# Designing an antibody against an aphid chromo domain

The target is a chromo domain-containing protein from Macrosiphum euphorbiae: MSVRENDNTTTPNSETKIMEEILGVTKFDENLTFLVKWANIEEPQIILAEQLNLLYPQKVIKYYEARLRFD

The starting antibody Fv, numbered sequentially along each chain, is: VH: EVQLVESGAEVKKPGASVKVSCKASGYNFLDSVMTWVRQAPGQGLEWMGWIIPDIGYTNYAQRLQGRVTMTTDTSTSTAYMELRSLRSDDTAVYYCARVRLSRDRGINFYFDPWGQGTLVTVSS VL: DIQMTQSPSSLSASVGDRVTITCRASQSIGYLLNWYQQKPGKAPKLLISAATSLQSGVPSRFSGSGSGTDFTLTISSLQPDDFATYYCQQGSPYNITFGQGTKLEIK

The predicted pose of the binder on its target:
């Protein structure tokens, strides 16, 4: 009948944070990892690419597009 | 084999600065994070901060904010920690360590390997 | 800041003893807890990451357990090489802290 919605993809206090800027991306122990500045959060935060890709795919795509090189 | 080799012991007067180096080998320096931890004689370990060499971002312990600067030279795979306005209670062994990431049930930073440590003595 | 409190501060034990060292976090840290061994004049050595994951090359007599606020390092049968100081470390990337250490001495 109805499929139970999977609410474990968000936390009880989890609202979509407003991203100000992706400050960088790097590999860290074989994990693609972003450093992200969020609105109203003073310290930039580390987030795994697999999470950021799911939560903010258009921001990630734009970040990569801005950095593409054609050799 | 991963190795971290630190610079030699230093003796400083109060008010001076010290800059400790940590040369890394055996892994891709840009694919990791480097941390600094100090240990006063007979005391426990105190985390000082970390740096992401690839993007140059630093995160410092609140108690040291304003007195510490961490930098890297990626061409030589070397990390640096500078502590300014030294006081006698900054006398300690200063360790660099490679930060490792585990992500099972959250992002966990742990340190392996450690450098051999650099004794910095601050005395008048 | 998350404070890490180790117990006991020091401990005397004999070769062959089962030894437990505890670490309590001032707030829940999930599984973000690491254990180190340090011998005099030497750098710390990683034993266990993420509360339970034994590092390669570390003897199987070492084990870690716990989650949330209460964590335990166990040495099932103490060996002469195990007399050292042990530290826990909470592994959140922000404001990393260590316990004060537990010195394990020969009885």
């Amino acid at each position: 009948m109805s499929v139970r919605e999977n609410d474990n993809t968000t936390t009880p206090n989890s609202e979509t944070k407003i991203m100000e800027e992706i400050l960088g991306v790097t590999k860290f122990d074989e994990n693609l990892t972003f450093l992200v500045k969020w609105a109203n959060i003073e310290e930039p935060q580390i987030i795994l690419a697999e999470q950021l890709n799911l939560l903010y795919p258009q921001k990630v795509i734009k970040y990569y597009e801005a950095r593409l090189r054609f050799d | 084999e991963v190795q971290l080799v630190e610079s030699g012991a230093e003796v400083k007067k109060p008010g001076a600065s010290v800059k400790v180096s940590c040369k890394a080998s055996g892994y891709n320096f840009l694919d990791s994070v480097m941390t600094w931890v100090r240990q006063a004689p007979g005391q426990g370990l105190e985390w000082m901060g970390w740096i992401i060499p690839d993007i140059g971002y630093t995160n410092y312990a609140q108690r040291l904010q304003g007195r510490v600067t961490m930098t890297t030279d990626t061409s030589t795979s070397t990390a640096y920690m500078e502590l300014r306005s030294l006081r006698s209670d900054d006398t300690a062994v200063y360790y660099c360590a490679r930060v490792r990431l585990s992500r099972d049930r959250g992002i966990n930073f742990y340190f392996d390997p450690w450098g051999q440590g650099t004794l910095v003595t601050v005395s008048s | 800041d998350i404070q890490m409190t180790q117990s006991p501060s020091s401990l005397s034990a004999s070769v062959g003893d089962r030894v437990t060292i505890t670490c309590r976090a001032s707030q829940s840290i999930g599984y973000l807890l690491n254990w180190y061994q340090q011998k005099p004049g030497k750098a710390p050595k990683l034993l266990i990451s993420a509360a339970t994951s034994l590092q390669s090359g570390v003897p199987s007599r070492f084990s870690g357990s716990g989650s949330g606020t209460d964590f335990t390092l166990t040495i099932s049968s103490l060996q002469p090489d195990d007399f050292a100081t042990y530290y826990c470390q909470q592994g959140s990337p922000y404001n990393i802290t260590f316990g004060q250490g537990t010195k394990l001495e020969i009885k």

All structures and effects on binding here are a prediction model's estimates, not measurements.

1. The first trial combines heavy I55F, R100L and R103G. Heavy I55 rests against target G24 and L35, heavy R100 forms a salt bridge with target D29, and heavy R103 engages target N31, L48 and E50. Engineered into the starting design, these replacements greatly loosen predicted binding. No reliable complex emerges, so new contacts cannot be read. Removing arginines that pair with target acids is a plausible cause. The starting design remains the parent.

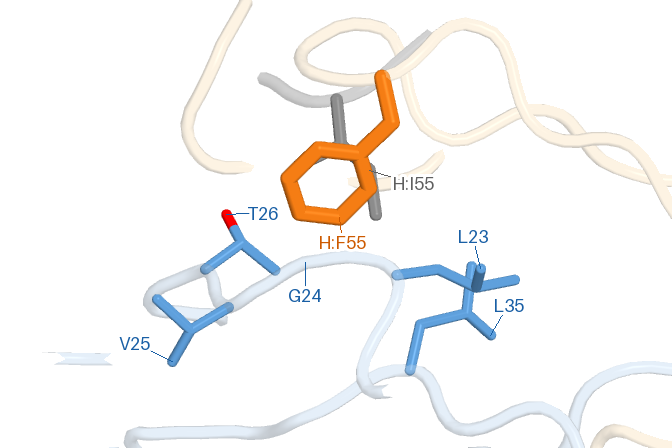
Heavy I55F near target G24, T26 and L35, with the old side chain gray, the new one orange and target residues blue. These views use one predicted model apiece and draw its polar contacts as dashes; the description keeps to bonds found in a majority of the models.

2. This trial makes heavy N28T, V33P and Y57F, and light L32S. Heavy V33 touches target F28, while heavy Y57 lies against target L35 and P44 and hydrogen-bonds to E43; the others have no lasting contact. In the prediction, the combination hurts binding and is dropped. The nonpolar contacts survive and heavy S32 gains a hydrogen bond to target D29, but the E43 bond disappears, as does one from light Y94 to the target I46 backbone. Those losses may contribute, though no replacement can be singled out.

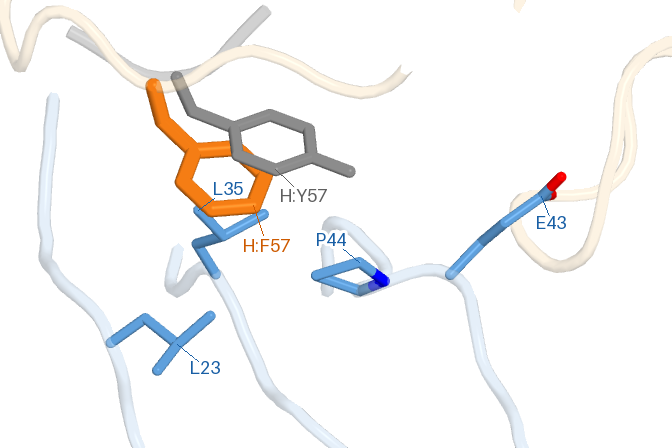
Heavy Y57F near target L35, E43 and P44.

3. Heavy I55L changes the CDR-H2 residue over target G24 and L35. Judged against the parent, the variant's predicted hold on the target is firmer. Leucine keeps both neighbors and adds target T26. It branches farther from the backbone than isoleucine, which probably helps it fill the space above the small G24. This variant becomes the parent.

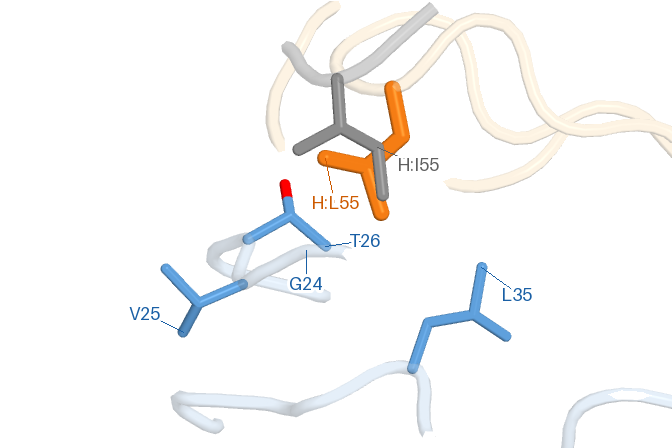
Heavy I55L near target G24, T26 and L35.

4. The replacements are heavy D31H, W50F and I107Q, and light N95P. Heavy D31 touches target K27 and pairs backbone to backbone with D29. Heavy W50 meets target I46, heavy I107 meets target L48, and light N95 has no stable partner. Compared with the parent, the set produces tighter predicted binding, and all four are carried forward.

Heavy H31 and F50 preserve the old contacts. Heavy Q107 still touches target L48 and now hydrogen-bonds to the backbone of I46 and L48. Elsewhere, heavy I52 reaches target I46 and heavy R98 pairs with target D29, while heavy L101 loses its backbone bond to D29. Glutamine's amide can satisfy an exposed strand edge as isoleucine cannot, an appealing explanation that this trial does not isolate.

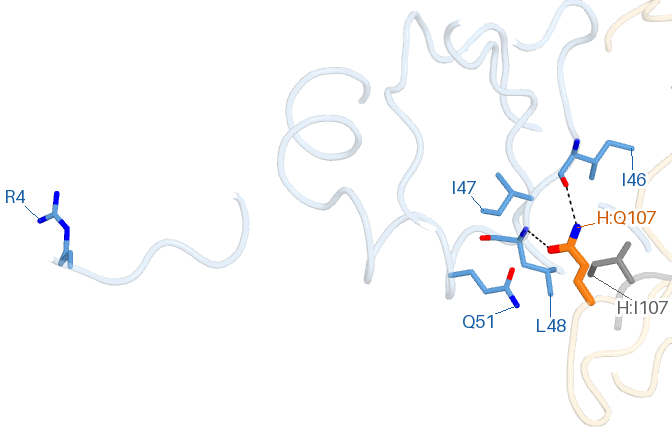
Heavy I107Q near target I46, I47 and L48.

5. Light Y94M replaces a CDR-L3 tyrosine that leans on target Q45 and hydrogen-bonds to the backbone of P44 and Q45. The replacement makes predicted binding essentially no different, and the parent stays. Methionine also touches Q45 and bonds to it through its own backbone, while light P95 picks up target E43. A long, uncharged side chain appears to be an adequate substitute here.

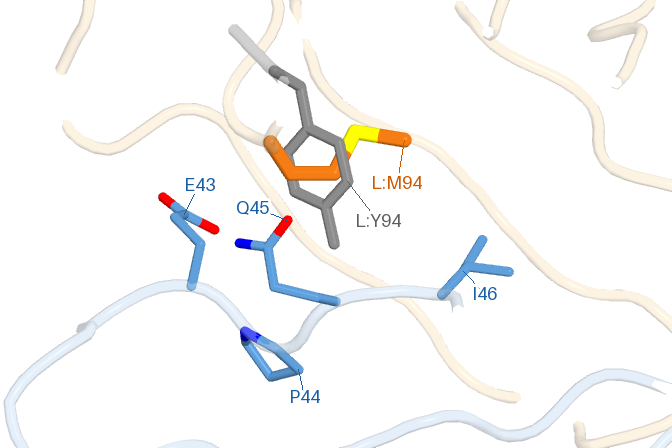
Light Y94M near target P44, Q45 and I46.

6. Heavy L55V shortens the residue spanning target G24, T26 and L35. Against the target, the variant is predicted to perform worse than the parent and is discarded. Valine retains only G24, probably because it lacks the reach to cover the patch. Heavy L101 regains its backbone bond to target D29, evidently without making up the difference.

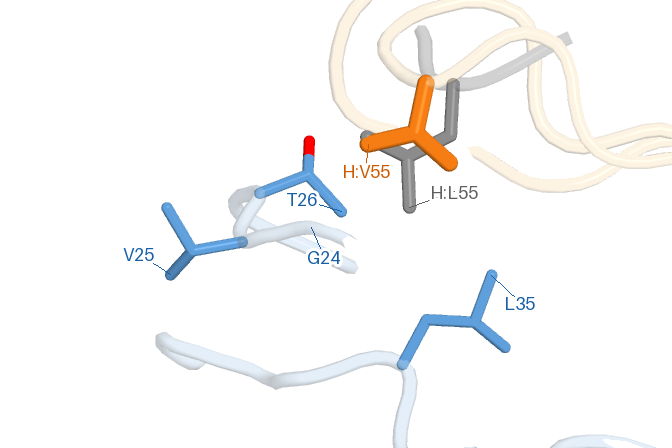
Heavy L55V near target G24, T26 and L35.

7. Heavy H31D, L55I and Q107I restore starting residues, alongside light S92L. Heavy H31 contacts target K27 and D29, heavy L55 covers target G24, T26 and L35, and heavy Q107 bonds to the target I46 and L48 backbone. Light S92 has no regular contact. Built into the parent, the set sharply loosens modelled binding and is rejected.

Heavy D31 adds a salt bridge to target K27, but heavy I55 keeps only L35, heavy I107 cannot make the strand bonds, and heavy F50 and I52 leave target I46. The lost packing and hydrogen bonds seem to outweigh the new charge pair.

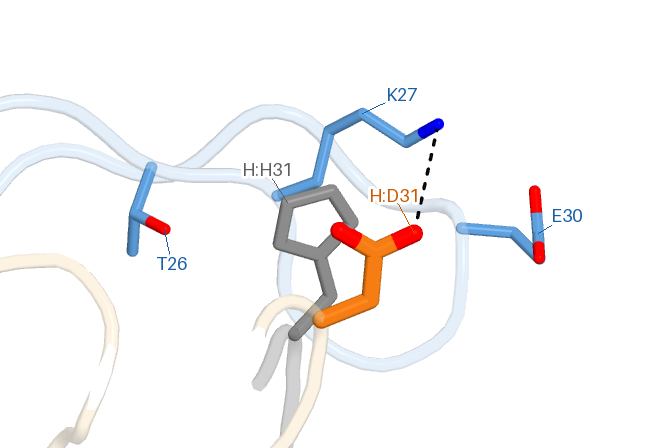
Heavy H31D near target T26, K27 and E30.

8. Heavy H31D and Q107I are now paired with heavy V33I. The old residues contact target K27 and D29, the I46–L48 strand, and F28, respectively. The combination badly hurts computed binding, so the parent stands. Heavy I33 still meets target F28, and the K27 salt bridge forms again, but the strand bonds vanish. With heavy L55 intact this time, suspicion falls on the replacements shared with trial 7, especially heavy Q107I.

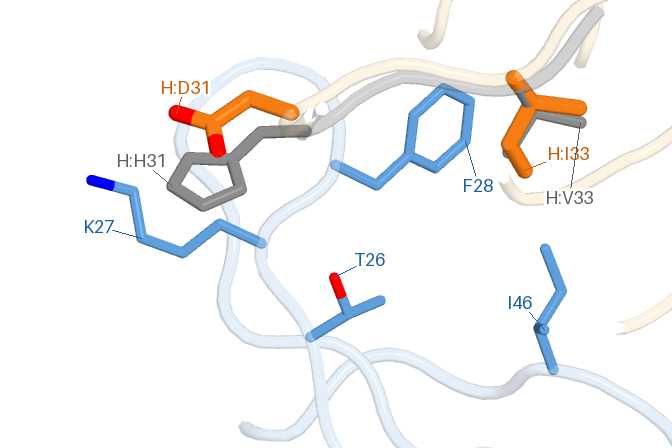
Heavy H31D and V33I near target K27, F28 and I46.

9. This trial makes heavy L101Y and F109I, and light Y94R. Heavy L101 and F109 both press against target F28, also touching L48 and I46 respectively, and light Y94 bonds to target P44 and Q45. The variant's predicted hold is far looser than the parent's, and it is set aside. The model cannot place it with confidence. Reshaping two side chains around F28 may spoil a close hydrophobic fit, although the arginine could also contribute.

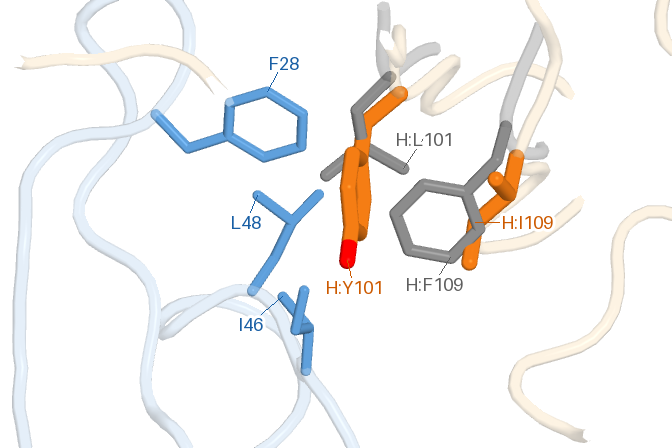
Heavy L101Y and F109I near target F28, I46 and L48.

10. The replacements are heavy S32N, I52L, Y57S and R98S. In that order, the old residues graze target K27, touch I46, cover L35 and P44, and form a salt bridge with D29. Relative to the parent, they produce much looser predicted binding and are not kept. Heavy N32 only brushes target D29, and heavy L52 keeps I46. The serines give up the P44 contact and the salt bridge, so losing a broad ring and a complementary charge probably accounts for much of the decline.

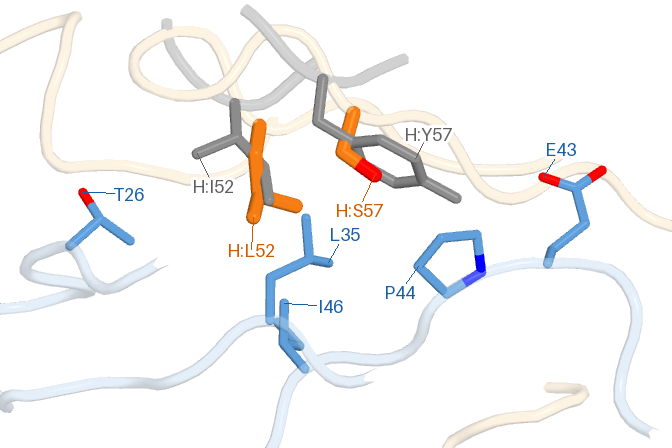
Heavy Y57S and I52L near target L35, P44 and I46.

11. Heavy H31D, P53A, L55I and Y57F are tried together. Heavy H31 meets target K27 and D29, heavy P53 has no persistent partner, heavy L55 spans target G24, T26 and L35, and heavy Y57 covers target L35 and P44. The set makes predicted binding weaker, leaving the parent in place. Heavy D31 and F57 keep the old contacts, but heavy I55 merely skims target T26. That fits the preference for leucine in trials 3 and 6.

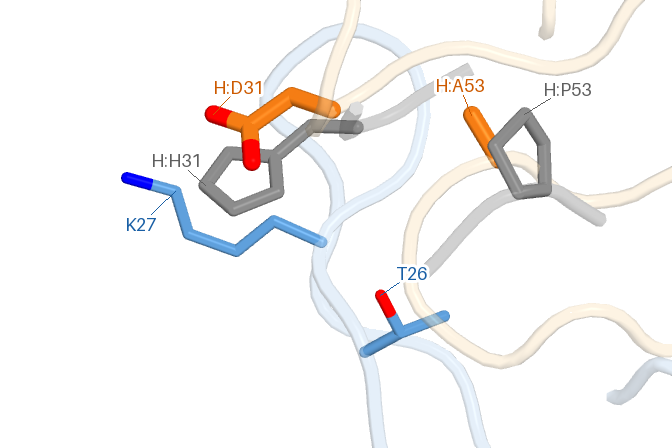
Heavy H31D and P53A near target T26 and K27.

12. This trial combines heavy F50V, D54K and Y57F with light Y94E. The old residues touch target I46, hydrogen-bond to T26, cover L35 and P44, and bond to the P44–Q45 backbone, respectively. The variant is predicted to perform far worse than the parent and goes no further.

Heavy F57 holds its contacts, but heavy V50 and light E94 disengage, heavy K54 loses the T26 bond, and heavy H31 leaves target K27 and D29. Valine is probably too short, lysine cannot accept a hydrogen bond as aspartate does, and glutamate may be repelled by target E43.

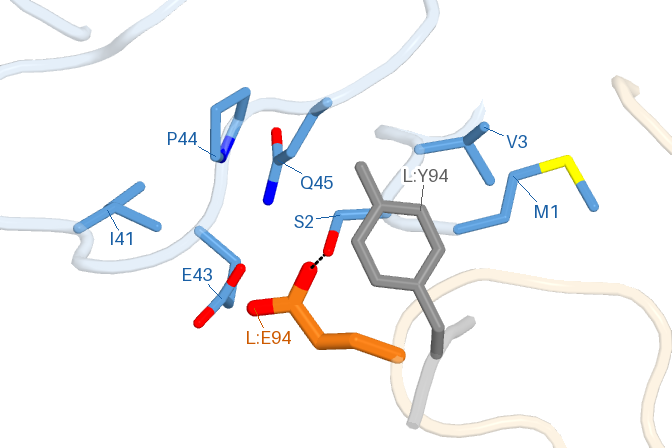
Light Y94E near target E43, P44 and Q45.

13. The replacements are heavy H31V, D54H, Y57V and R100H. The old residues engage target K27 and D29, T26, L35 and P44, and D29, respectively. Introduced into the parent, they greatly loosen predicted binding and are abandoned. There is no trustworthy structure to inspect, though shrinking the ring at heavy 57 and giving up the full charge at heavy 100 are both plausible costs.

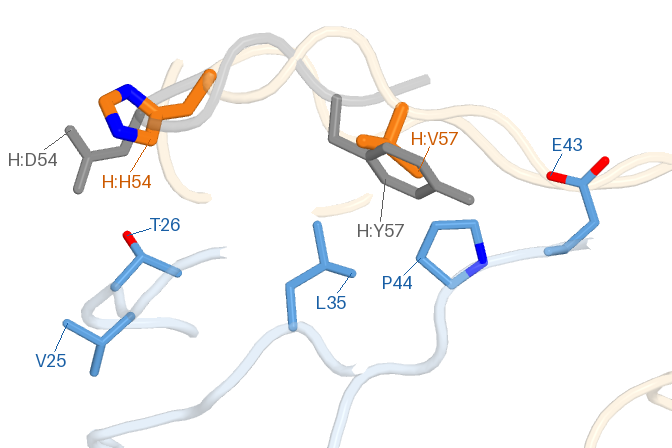
Heavy Y57V and D54H near target T26, L35 and P44.

14. Heavy H31D joins heavy V99W and R100N. Heavy H31 contacts target K27 and D29, heavy V99 touches target F28, and heavy R100 forms a salt bridge with target D29. When modelled, the combination hurts binding, and the parent is retained. Tryptophan still meets F28, and heavy L101 gains backbone bonds to target D29 and N31. However, heavy N100 is neutral and heavy R98 also loses its salt bridge, suggesting that D29 is better served by positive charge.

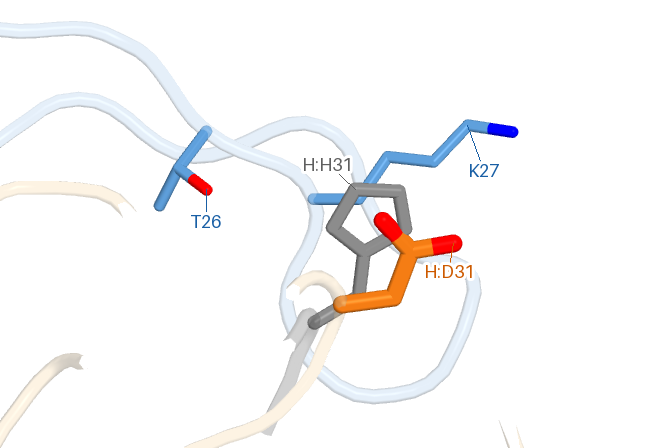
Heavy H31D near target T26 and K27.

15. Heavy R103G removes a CDR-H3 side chain that lies along target L48 and forms a salt bridge with E50. Judged against the parent, the variant's computed hold is looser, and it is dropped. Glycine makes no lasting contact, and heavy Q107 loses its bonds to the target I46 and L48 backbone. A long, basic residue here probably both grips the target and steadies the rest of the loop.

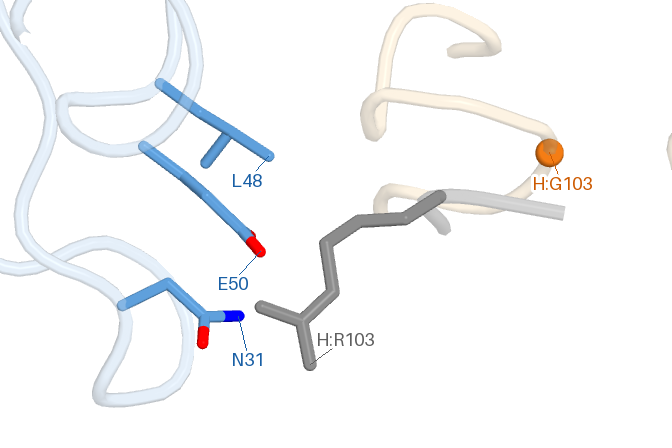
Heavy R103G near target N31, L48 and E50.

16. This trial makes heavy Y57F and R103K, and light P93L. Heavy Y57 covers target L35 and P44, heavy R103 engages target L48 and E50, and light P93 has no settled contact. Compared with the parent, the set produces tighter predicted binding and becomes the new parent.

Heavy F57 extends to target L23, heavy K103 keeps the salt bridge and adds a hydrogen bond to target N31, and light L93 reaches target Q45. Heavy I52 shifts from target I46 to L35, which heavy L55 releases. Broader packing with the charge preserved may explain the gain, despite light D1 now sitting near the like-charged target E43. The individual contributions are unknown.

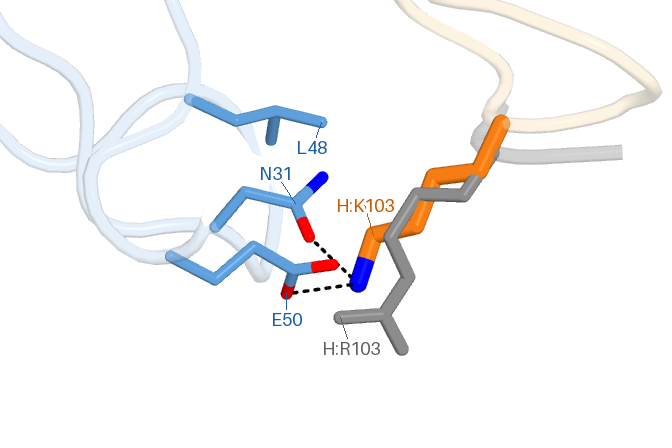
Heavy R103K near target N31, L48 and E50.

17. Light Y94D replaces a residue that now touches target I46 and bonds through its backbone to Q45. It makes predicted binding weaker, so the parent is unchanged. Aspartate hydrogen-bonds to Q45 but loses I46, and heavy F57 slips from target L23. A short acid near target E43 seems a poor substitute for a large neutral residue, consistent with trials 5 and 12.

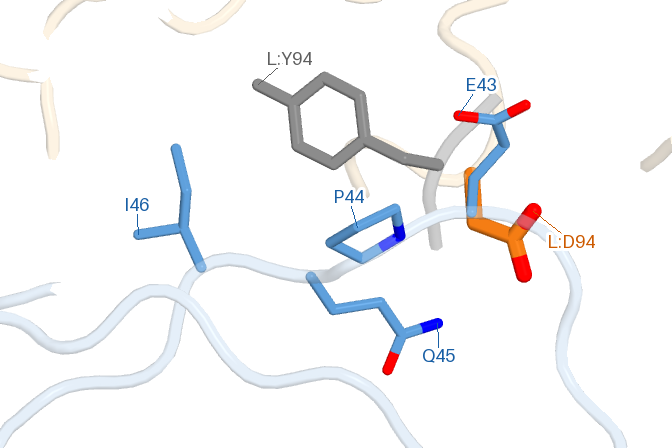
Light Y94D near target E43, Q45 and I46.

The best design comes from trial 16 and is predicted to bind far better than the start. It carries heavy D31H, W50F, I55L, Y57F, R103K and I107Q, with light P93L and N95P.

Its sequence is: VH: EVQLVESGAEVKKPGASVKVSCKASGYNFLHSVMTWVRQAPGQGLEWMGFIIPDLGFTNYAQRLQGRVTMTTDTSTSTAYMELRSLRSDDTAVYYCARVRLSKDRGQNFYFDPWGQGTLVTVSS VL: DIQMTQSPSSLSASVGDRVTITCRASQSIGYLLNWYQQKPGKAPKLLISAATSLQSGVPSRFSGSGSGTDFTLTISSLQPDDFATYYCQQGSLYPITFGQGTKLEIK

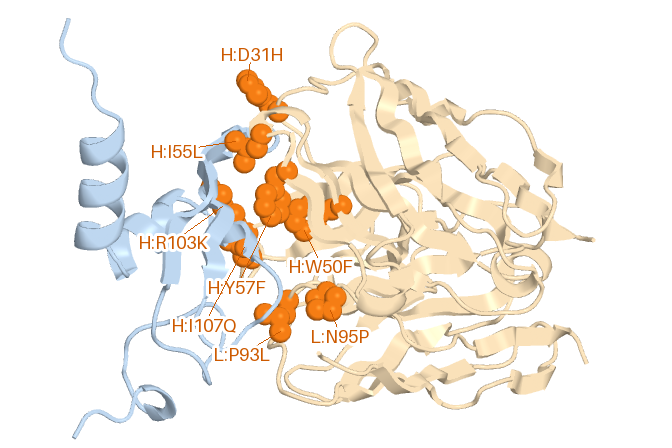
The final complex, with the target pale blue, the binder pale orange and side chains that differ from the start as orange spheres.

The predictions favor hydrophobic coverage of the target's strands. Heavy V33, V99, L101 and F109 surround target F28, and heavy F50 and F109 meet target I46. Leucine suits heavy 55 over target G24 and T26, and an aromatic ring suits heavy 57 over target L35 and P44.

Around this core, they favor matched polar partners: arginines at heavy 98 and 100 for target D29, lysine or arginine at heavy 103 for target E50, aspartate at heavy 54 for target T26, and glutamine at heavy 107 for the target I46–L48 backbone. Light 94 appears to suit a large neutral residue beside target Q45. The best design has histidine at heavy 31, though that choice is never tested alone.

Single replacements argue against valine or isoleucine at heavy 55, glycine at heavy 103 and aspartate at light 94. Combined replacements suggest, less firmly, that a binder should avoid shrinking the aromatic residues, removing the charges facing target D29, or giving up the hydrogen bonds to the target's strand edge.